The site on this murein hydrolase activator EnvC family protein, from an unclassified Cupriavidus, posed a problem of mixed chemistry. Its strands presented hydrophobic side chains among basic ones, and the adjoining loops carried further charges. A binder had to cover nonpolar surface while leaving those charges paired or solvated.

Target sequence: SASRPPASSIRLQWPADGRVTAGFSPPASKGLSIAVPANGTVRAAAAGRAIHVGNLRGYGMLVIVKHSDDWLTVYGNLDQPLVTEGAQVSAGQDVGRMGASPSELHFEVRGNGKPVDPAAYLPSRG

Starting nanobody (VHH): QVQLQESGGGLVQPGGSLRLSCAASGTTSSMYYFGWYRQAPGKERELVASILHGDFTIYAESVEGRFTISRDNVKNTLYLQMNSLKPEDTAMYYCRDFVRQSWGQGTQVTVSS

Backbone model:
Amino acid sequence: SASRPPASSIRLQWPADGRVTAGFSPPASKGLSIAVPANGTVRAAAAGRAIHVGNLRGYGMLVIVKHSDDWLTVYGNLDQPLVTEGAQVSAGQDVGRMGASPSELHFEVRGNGKPVDPAAYLPSRG
Amino acid sequence: QVQLQESGGGLVQPGGSLRLSCAASGTTSSMYYFGWYRQAPGKERELVASILHGDFTIYAESVEGRFTISRDNVKNTLYLQMNSLKPEDTAMYYCRDFVRQSWGQGTQVTVSS
């Protein structure tokens, strides 16, 4: 179901152009899986600061962007980060690159630390 | 301003344990968005563990299962429990406040037989 966020909601842009291959279904999936071509880039869904760049078991190489006290986005299963920790990023700025084989970006939106359905904060896609 | 003070480092034999502490002063807010980094001689500083908003924790693959990050919001203190220590864990360990981009001065951990 699609519950609307509060008036302090965030508006995001898609971090990658590919098809969503798996949707938000906690606890099994805490975000979206998005197909990305080999060597494809992944973009920040909104402006913010890269507060974490590193590996996490189950996420692979990941970048986390803090947009506000309430909102984070997580970009997992990257091959290479394209930002350093502490960097300010603009909406649409490249934050990571996928590897030499086609793979899936793992994308989460977190409100107050809890995963939420990213579809509620992204533009509609046909 | 926040000031960060690490403690708990020392010399320990392989297989041993240490608990690092990082006391934060100059803030009354919860210990959100903090992490531990380490730097071995001749190497770049690397992330060891982070604790973010809620119970969201992140560990470097090399320490997962051996190290645990935690916080005490009443004491404004961040902890790193380090078990099953290896010579490769030898480094200066730093506490970092991600929001204020502050670093502590570090505490040395040496794992040697």
């Amino acid at each position: 179901s699609a519950s609307r966020p509060p008036a302090s909601s965030i508006r995001l842009q898609w971090p990658a152009d590919g098809r969503v291959t798996a949707g938000f279904s906690p606890p099994a999936s805490k975000g979206l899986s998005i197909a990305v071509p080999a060597n494809g880039t992944v973009r920040a869904a909104a402006a913010g600061r890269a507060i974490h760049v590193g590996n996490l078991r189950g996420y692979g190489m990941l970048v986390i962007v803090k947009h506000s006290d309430d909102w984070l986005t997580v970009y997992g299963n990257l091959d290479q980060p394209l930002v350093t920790e502490g960097a300010q990023v603009s909406a649409g700025q490249d934050v990571g690159r996928m590897g030499a084989s086609p793979s899936e970006l793992h994308f989460e939106v977190r409100g107050n630390g809890k995963p939420v359905d990213p579809a509620a904060y992204l533009p509609s896609r046909g | 301003q926040v000031q960060l003070q690490e403690s708990g480092g020392g010399l320990v034999q392989p297989g041993g344990s240490l608990r690092l502490s990082c006391a934060a002063s100059g803030t009354t807010s919860s210990m959100y968005y903090f992490g531990w980094y380490r730097q071995a001689p001749g190497k770049e500083r690397e992330l060891v563990a982070s604790i973010l908003h809620g119970d969201f924790t992140i560990y470097a693959e090399s320490v997962e299962g051996r190290f645990t990050i935690s916080r005490d919001n009443v004491k404004n203190t961040l902890y790193l429990q380090m078990n099953s220590l290896k010579p490769e864990d030898t480094a200066m360990y730093y506490c970092r406040d991600f929001v204020r981009q502050s670093w502590g001065q570090g505490t040395q951990v040496t794992v040697s037989s």

All structures and binding effects described here came from computation, not measurement. Numbering runs sequentially along each chain and follows no antibody scheme. Each step mutated the incumbent, the best binder design up to that point.

## Step 1: F56W

F56W enlarged binder Phe56, which lay in CDR2 against target Ile64, Val74 and Arg110. Computed against the incumbent, the mutation was about flat for binding, and the starting design stayed. Tryptophan kept those partners and added target Tyr59 and Leu72, so the contacts did not explain the lack of gain.

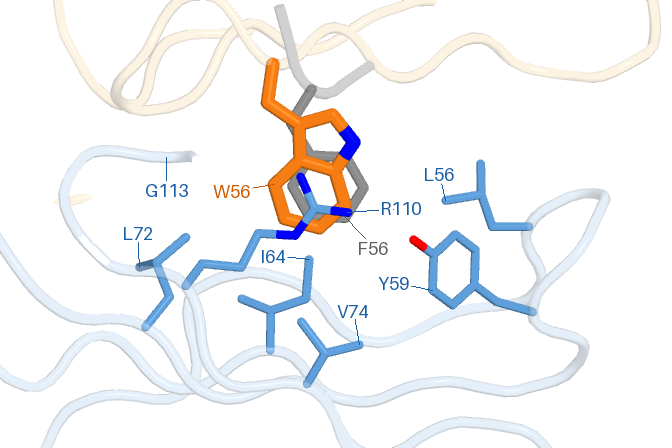
F56W, with the old side chain in gray, the new one in orange, and target residues including Tyr59, Ile64, Leu72, Val74 and Arg110 in blue. Here and below, any dashes link polar atoms that lie close in one sampled model; some don't hold up in repeat predictions, and the text doesn't count them.

## Step 2: T57A

T57A trimmed a CDR2 threonine that had no lasting contact with the target. Its predicted effect on binding was unfavorable. No reliable pose emerged, perhaps because the β-branched threonine had supported the backbone between binder Phe56 and Ile58.

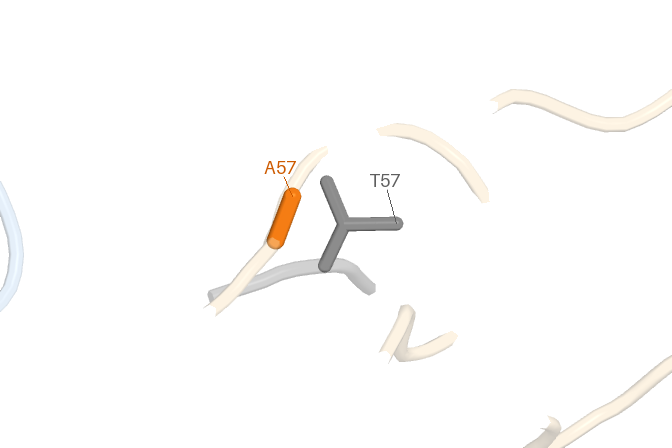
T57A, with no target residue near enough to be drawn.

## Step 3: Y33G

Y33G removed the CDR1 side chain that rested on target Ile51, Lys66 and Leu72. The prediction amounted to a setback. The variant could not be placed with confidence, plausibly because glycine left that surface uncovered and loosened the loop.

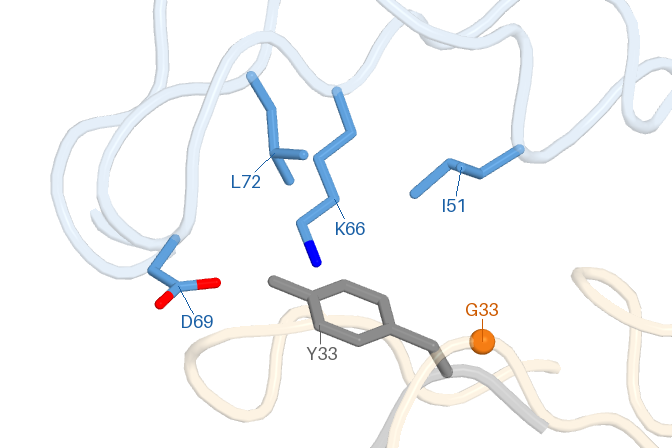
Y33G beside target Ile51, Lys66, Asp69 and Leu72.

## Step 4: F98L

F98L replaced a CDR3 ring that leaned on target Ile51. Relative to the incumbent, the computed outcome was strongly positive for binding, and the mutation was carried forward. Leu98 met target His52, which also gained a hydrogen bond from binder Ser50 and packing from binder Leu52. The smaller, still hydrophobic side chain may have let CDR2 settle closer.

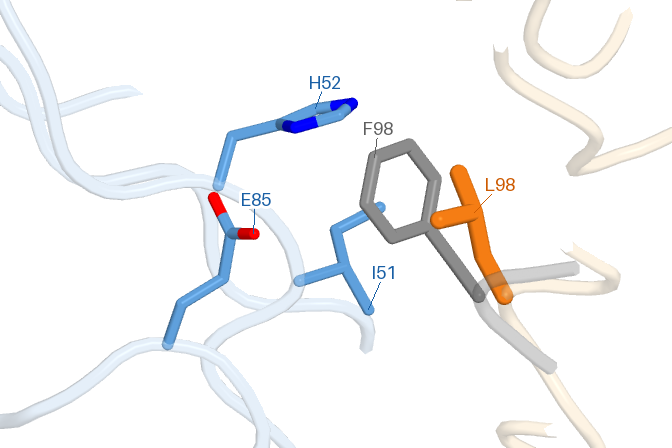
F98L with target Ile51, His52 and Glu85.

## Step 5: F56S

F56S put a small polar residue in place of binder Phe56, which now touched target Leu72, Val74 and Arg110. It was predicted to be highly unfavorable for binding. The complex had no dependable pose, probably because serine could not cover this largely nonpolar patch.

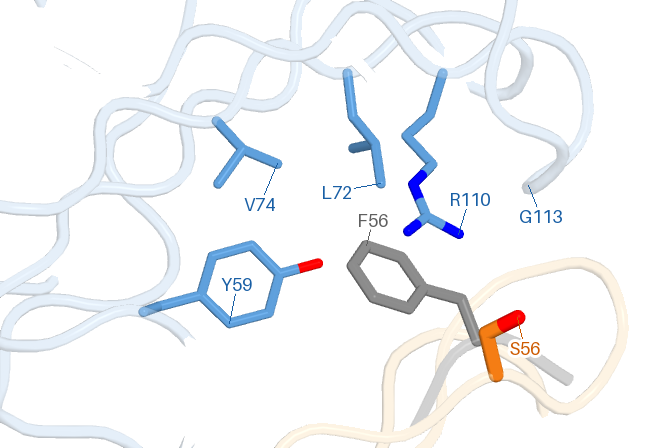
F56S, laid onto the earlier design's pose, near target Tyr59, Leu72, Val74 and Arg110.

## Step 6: F56W

F56W again enlarged the ring on target Leu72, Val74 and Arg110, this time in a binder carrying Leu98. The modelled result was an improvement, and the variant became the incumbent. Trp56 added target Ile64, while binder His53 moved its hydrogen bond from the backbone of target Asn112 to that of Asp69. The contrast with step 1 suggested that the indole's value depended on how Leu98 seated the binder.

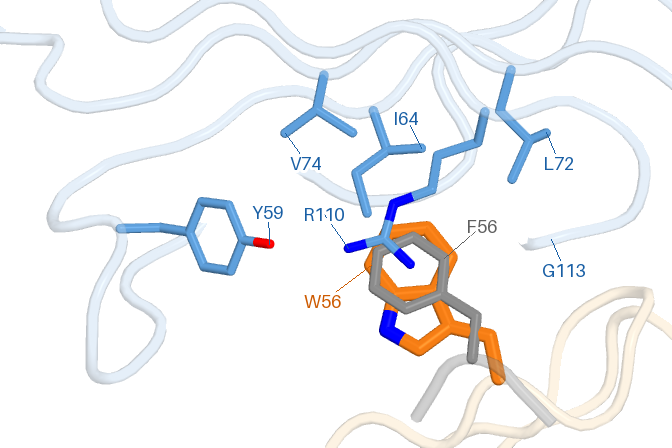
F56W among target Tyr59, Ile64, Leu72, Val74 and Arg110.

## Step 7: Q101N

Q101N shortened a CDR3 glutamine lying against target Arg49 and Gly86. The computed comparison with the incumbent was negative for binding. Asn101 held no persistent contact, apparently because the same amide on a shorter chain fell out of reach.

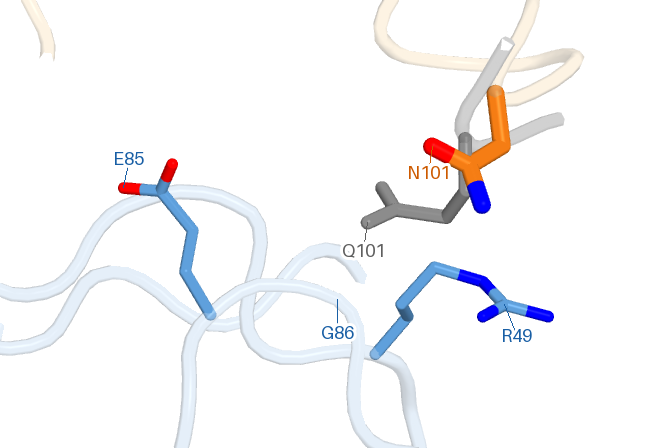
Q101N near target Arg49, Glu85 and Gly86.

## Step 8: L52N

L52N placed an amide where a CDR2 leucine touched target Ile51, His52 and Leu72. The expected effect on binding was very unfavorable. No trustworthy pose was obtained. Since the two residues are similar in size, the likely cost was burying a polar group against nonpolar surface.

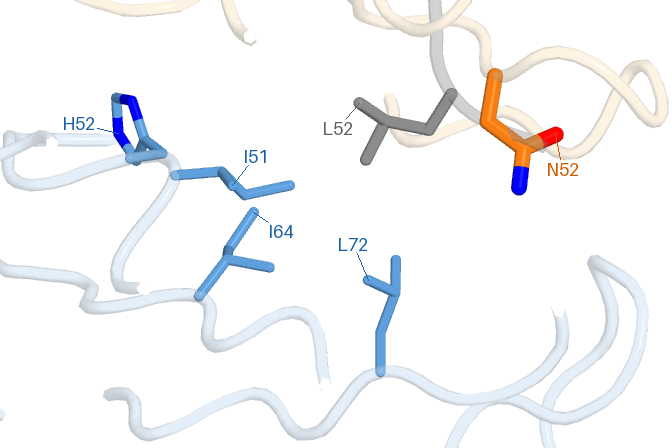
L52N facing target Ile51, His52, Ile64 and Leu72.

## Step 9: Y33I

Y33I replaced the binder tyrosine that covered target Ile51, Lys66 and Leu72 and now hydrogen-bonded to the backbone of target Asp69. In sum, it was a large predicted setback. The binder's placement became uncertain, suggesting that hydrophobicity could not substitute for the ring's reach and its hydroxyl.

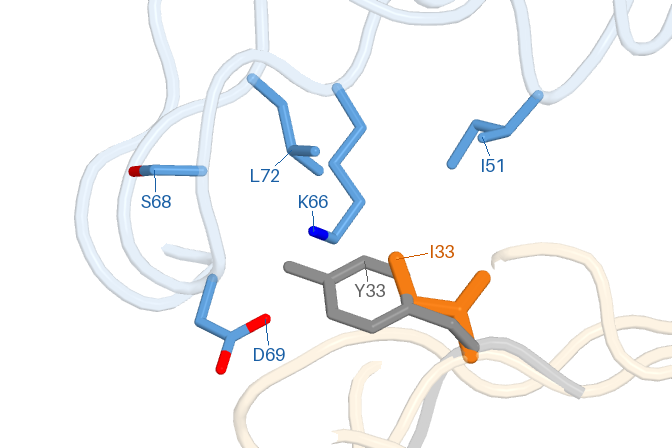
Y33I, laid onto the earlier design's pose, with target Ile51, Lys66, Asp69 and Leu72.

## Step 10: H53K

H53K exchanged a CDR2 histidine that touched target Asn112 and hydrogen-bonded to the backbone of target Asp69. Computed against the incumbent, it was positive for binding and was retained. Lys53 formed salt bridges with target Asp69 and Asp70, hydrogen-bonded to Asn112, and lay along Asn112 and Gly113. A long, positively charged side chain probably suited the acidic loop better than a mostly neutral imidazole.

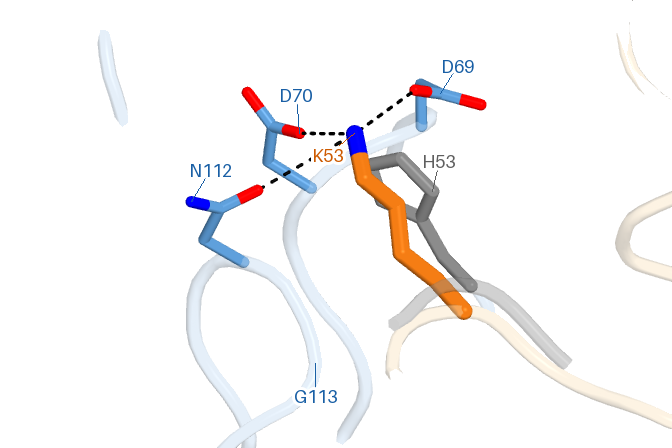
H53K with target Asp69, Asp70, Asn112 and Gly113.

## Step 11: L98N

L98N introduced a polar residue at binder Leu98, by then resting on target Ile51. Its modelled effect on binding was unfavorable. Asn98 only grazed Ile51, and the pose shifted: binder Tyr32 moved onto target Ile51, Lys66 and Asp69, while binder Tyr33 lost the latter two. Leucine's compact nonpolar contact seemed to have helped set the binder's orientation.

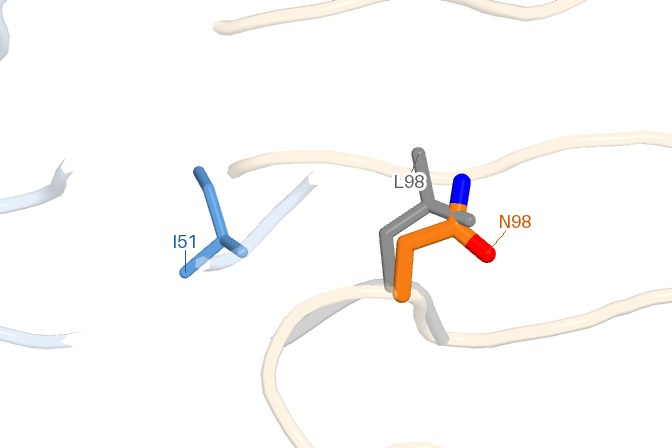
L98N beside target Ile51, with the old binder laid onto the new pose.

## Step 12: V99L

V99L lengthened a CDR3 valine in contact with target Lys66. The overall prediction was a setback. Leu99 still touched Lys66, but target Asp69 lost its contacts with binder Tyr33 and traded its salt bridge to binder Lys53 for a backbone hydrogen bond. The extra bulk may have disturbed this neighboring network.

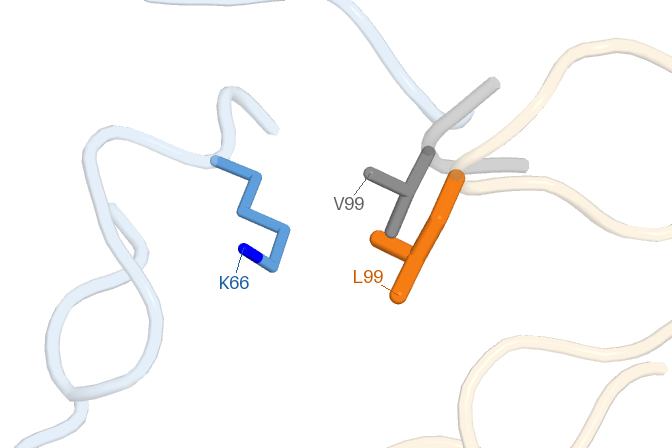
V99L next to target Lys66.

## Step 13: Y33L

Y33L removed the binder ring spanning target Ile51, Lys66, Asp69 and Leu72, along with its hydrogen bond to the Asp69 backbone. Compared with the incumbent, the computed outcome was strongly negative for binding. Leu33 kept only Lys66, and the salt bridge from binder Lys53 to Asp69 gave way to a backbone hydrogen bond. Leucine was probably too short to span the patch.

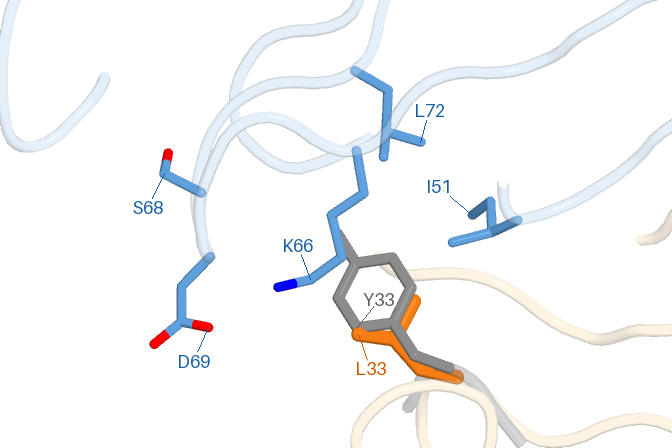
Y33L with target Ile51, Lys66, Ser68, Asp69 and Leu72.

## Step 14: Y59R

Y59R put a charge at binder Tyr59, a CDR2 residue that only brushed target Leu56. It had essentially no predicted effect on binding, and the incumbent stayed. Arg59 made the same marginal contact, consistent with a peripheral position.

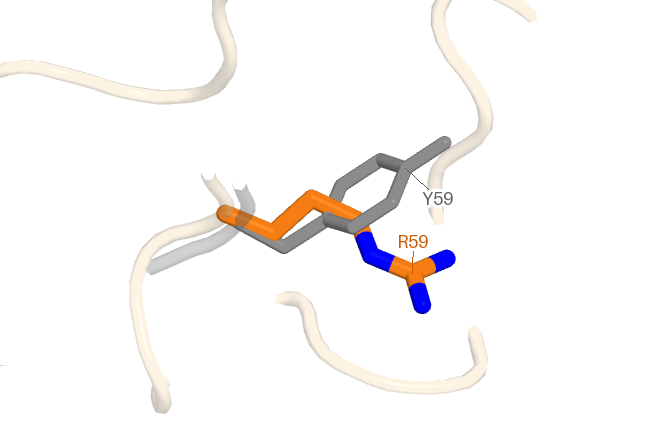
Y59R in the binder, with no target residue close enough to show.

## Step 15: Y33N

Y33N substituted a short amide for the binder tyrosine that contacted target Ile51, Lys66 and Leu72 and hydrogen-bonded to Asp69. The modelled result was a major setback. Asn33 scarcely reached Ile51 and Lys66, and binder Ser50 and Leu52 lost contacts with target His52. Hydrogen-bonding ability without the ring appeared insufficient.

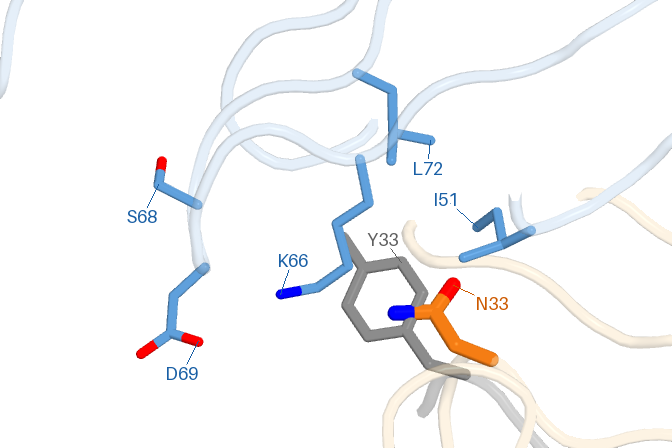
Y33N near target Ile51, Lys66, Ser68, Asp69 and Leu72.

## Step 16: I58N

I58N replaced a CDR2 isoleucine that sat against target Leu56. Computed versus the incumbent, it was negative for binding. Asn58 still touched Leu56. Target Arg57 gained a backbone hydrogen bond with binder Tyr59 but lost its salt bridge to binder Glu64. That loss and a polar group facing leucine may both have contributed.

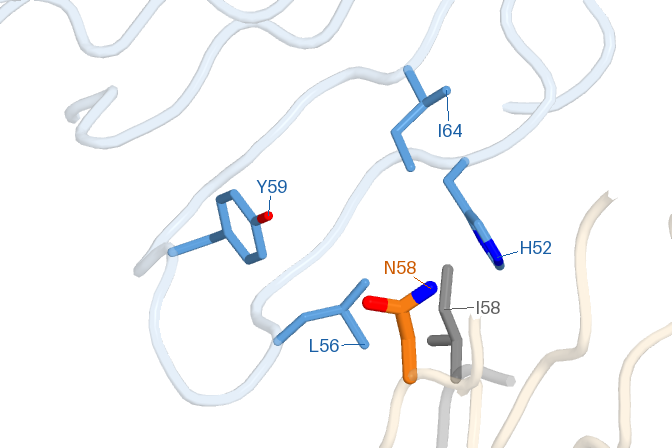
I58N with target His52, Leu56, Tyr59 and Ile64.

## Step 17: I58S

I58S put serine in place of the same binder isoleucine on target Leu56. The predicted effect on binding was highly unfavorable. Ser58 kept the contact, but hydrogen bonds from binder Tyr33 to target Asp69 and from binder Ser50 to target His52 disappeared. Being smaller than asparagine as well as polar, serine probably supported the pose even less.

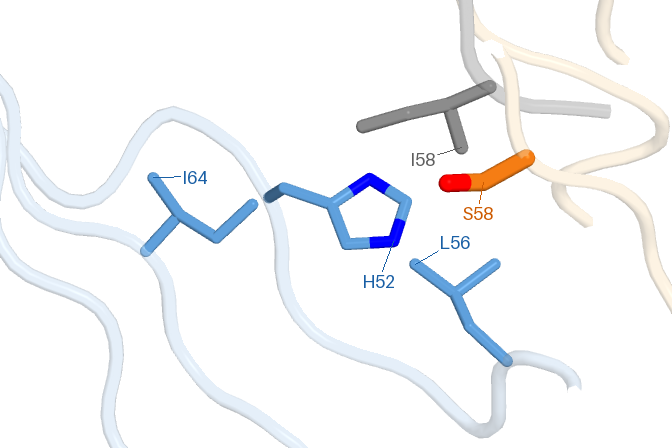
I58S beside target His52, Leu56 and Ile64.

## The resulting design

The best design carried F98L, F56W and H53K. It was predicted to bind far better than the start, with a confidently modelled interface.

Final sequence: QVQLQESGGGLVQPGGSLRLSCAASGTTSSMYYFGWYRQAPGKERELVASILKGDWTIYAESVEGRFTISRDNVKNTLYLQMNSLKPEDTAMYYCRDLVRQSWGQGTQVTVSS

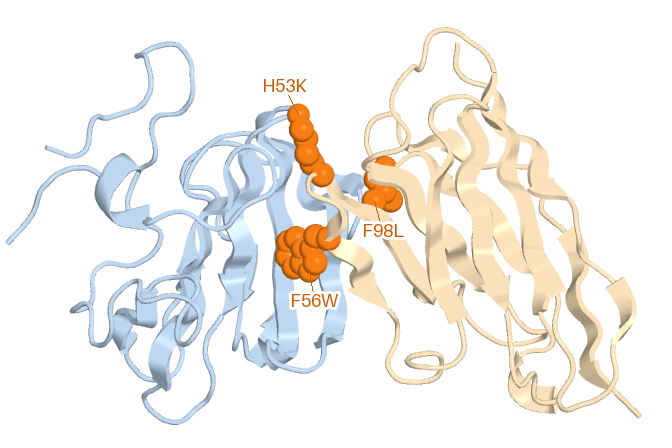
The final complex, with the target in pale blue, the binder in pale orange, and side chains differing from the start as orange spheres.

The predictions favored a hydrophobic center on the target's strands, with complementary charges toward its loops. At binder position 33 they favored tyrosine, which covered target Ile51, Lys66 and Leu72 while hydrogen-bonding to the Asp69 backbone. Binder position 56 called for an aromatic ring over target Ile64, Leu72 and Val74, with tryptophan preferred once Leu98 was present. Aliphatic side chains did best at binder positions 52, 58 and 98, where leucine, isoleucine and leucine covered target Ile51, His52 and Leu56.

At the rim, the predictions favored binder Lys53 facing target Asp69 and Asp70, the reach of binder Gln101, and the β-branched binder Thr57 and Val99. The final model also paired binder Glu61 and Glu64 with target Arg57, and binder Arg96 with target Glu85, although no step mutated those residues. The changes to avoid, on these predictions, were removing the ring at binder position 33 and placing small polar residues at 52, 56, 58 or 98.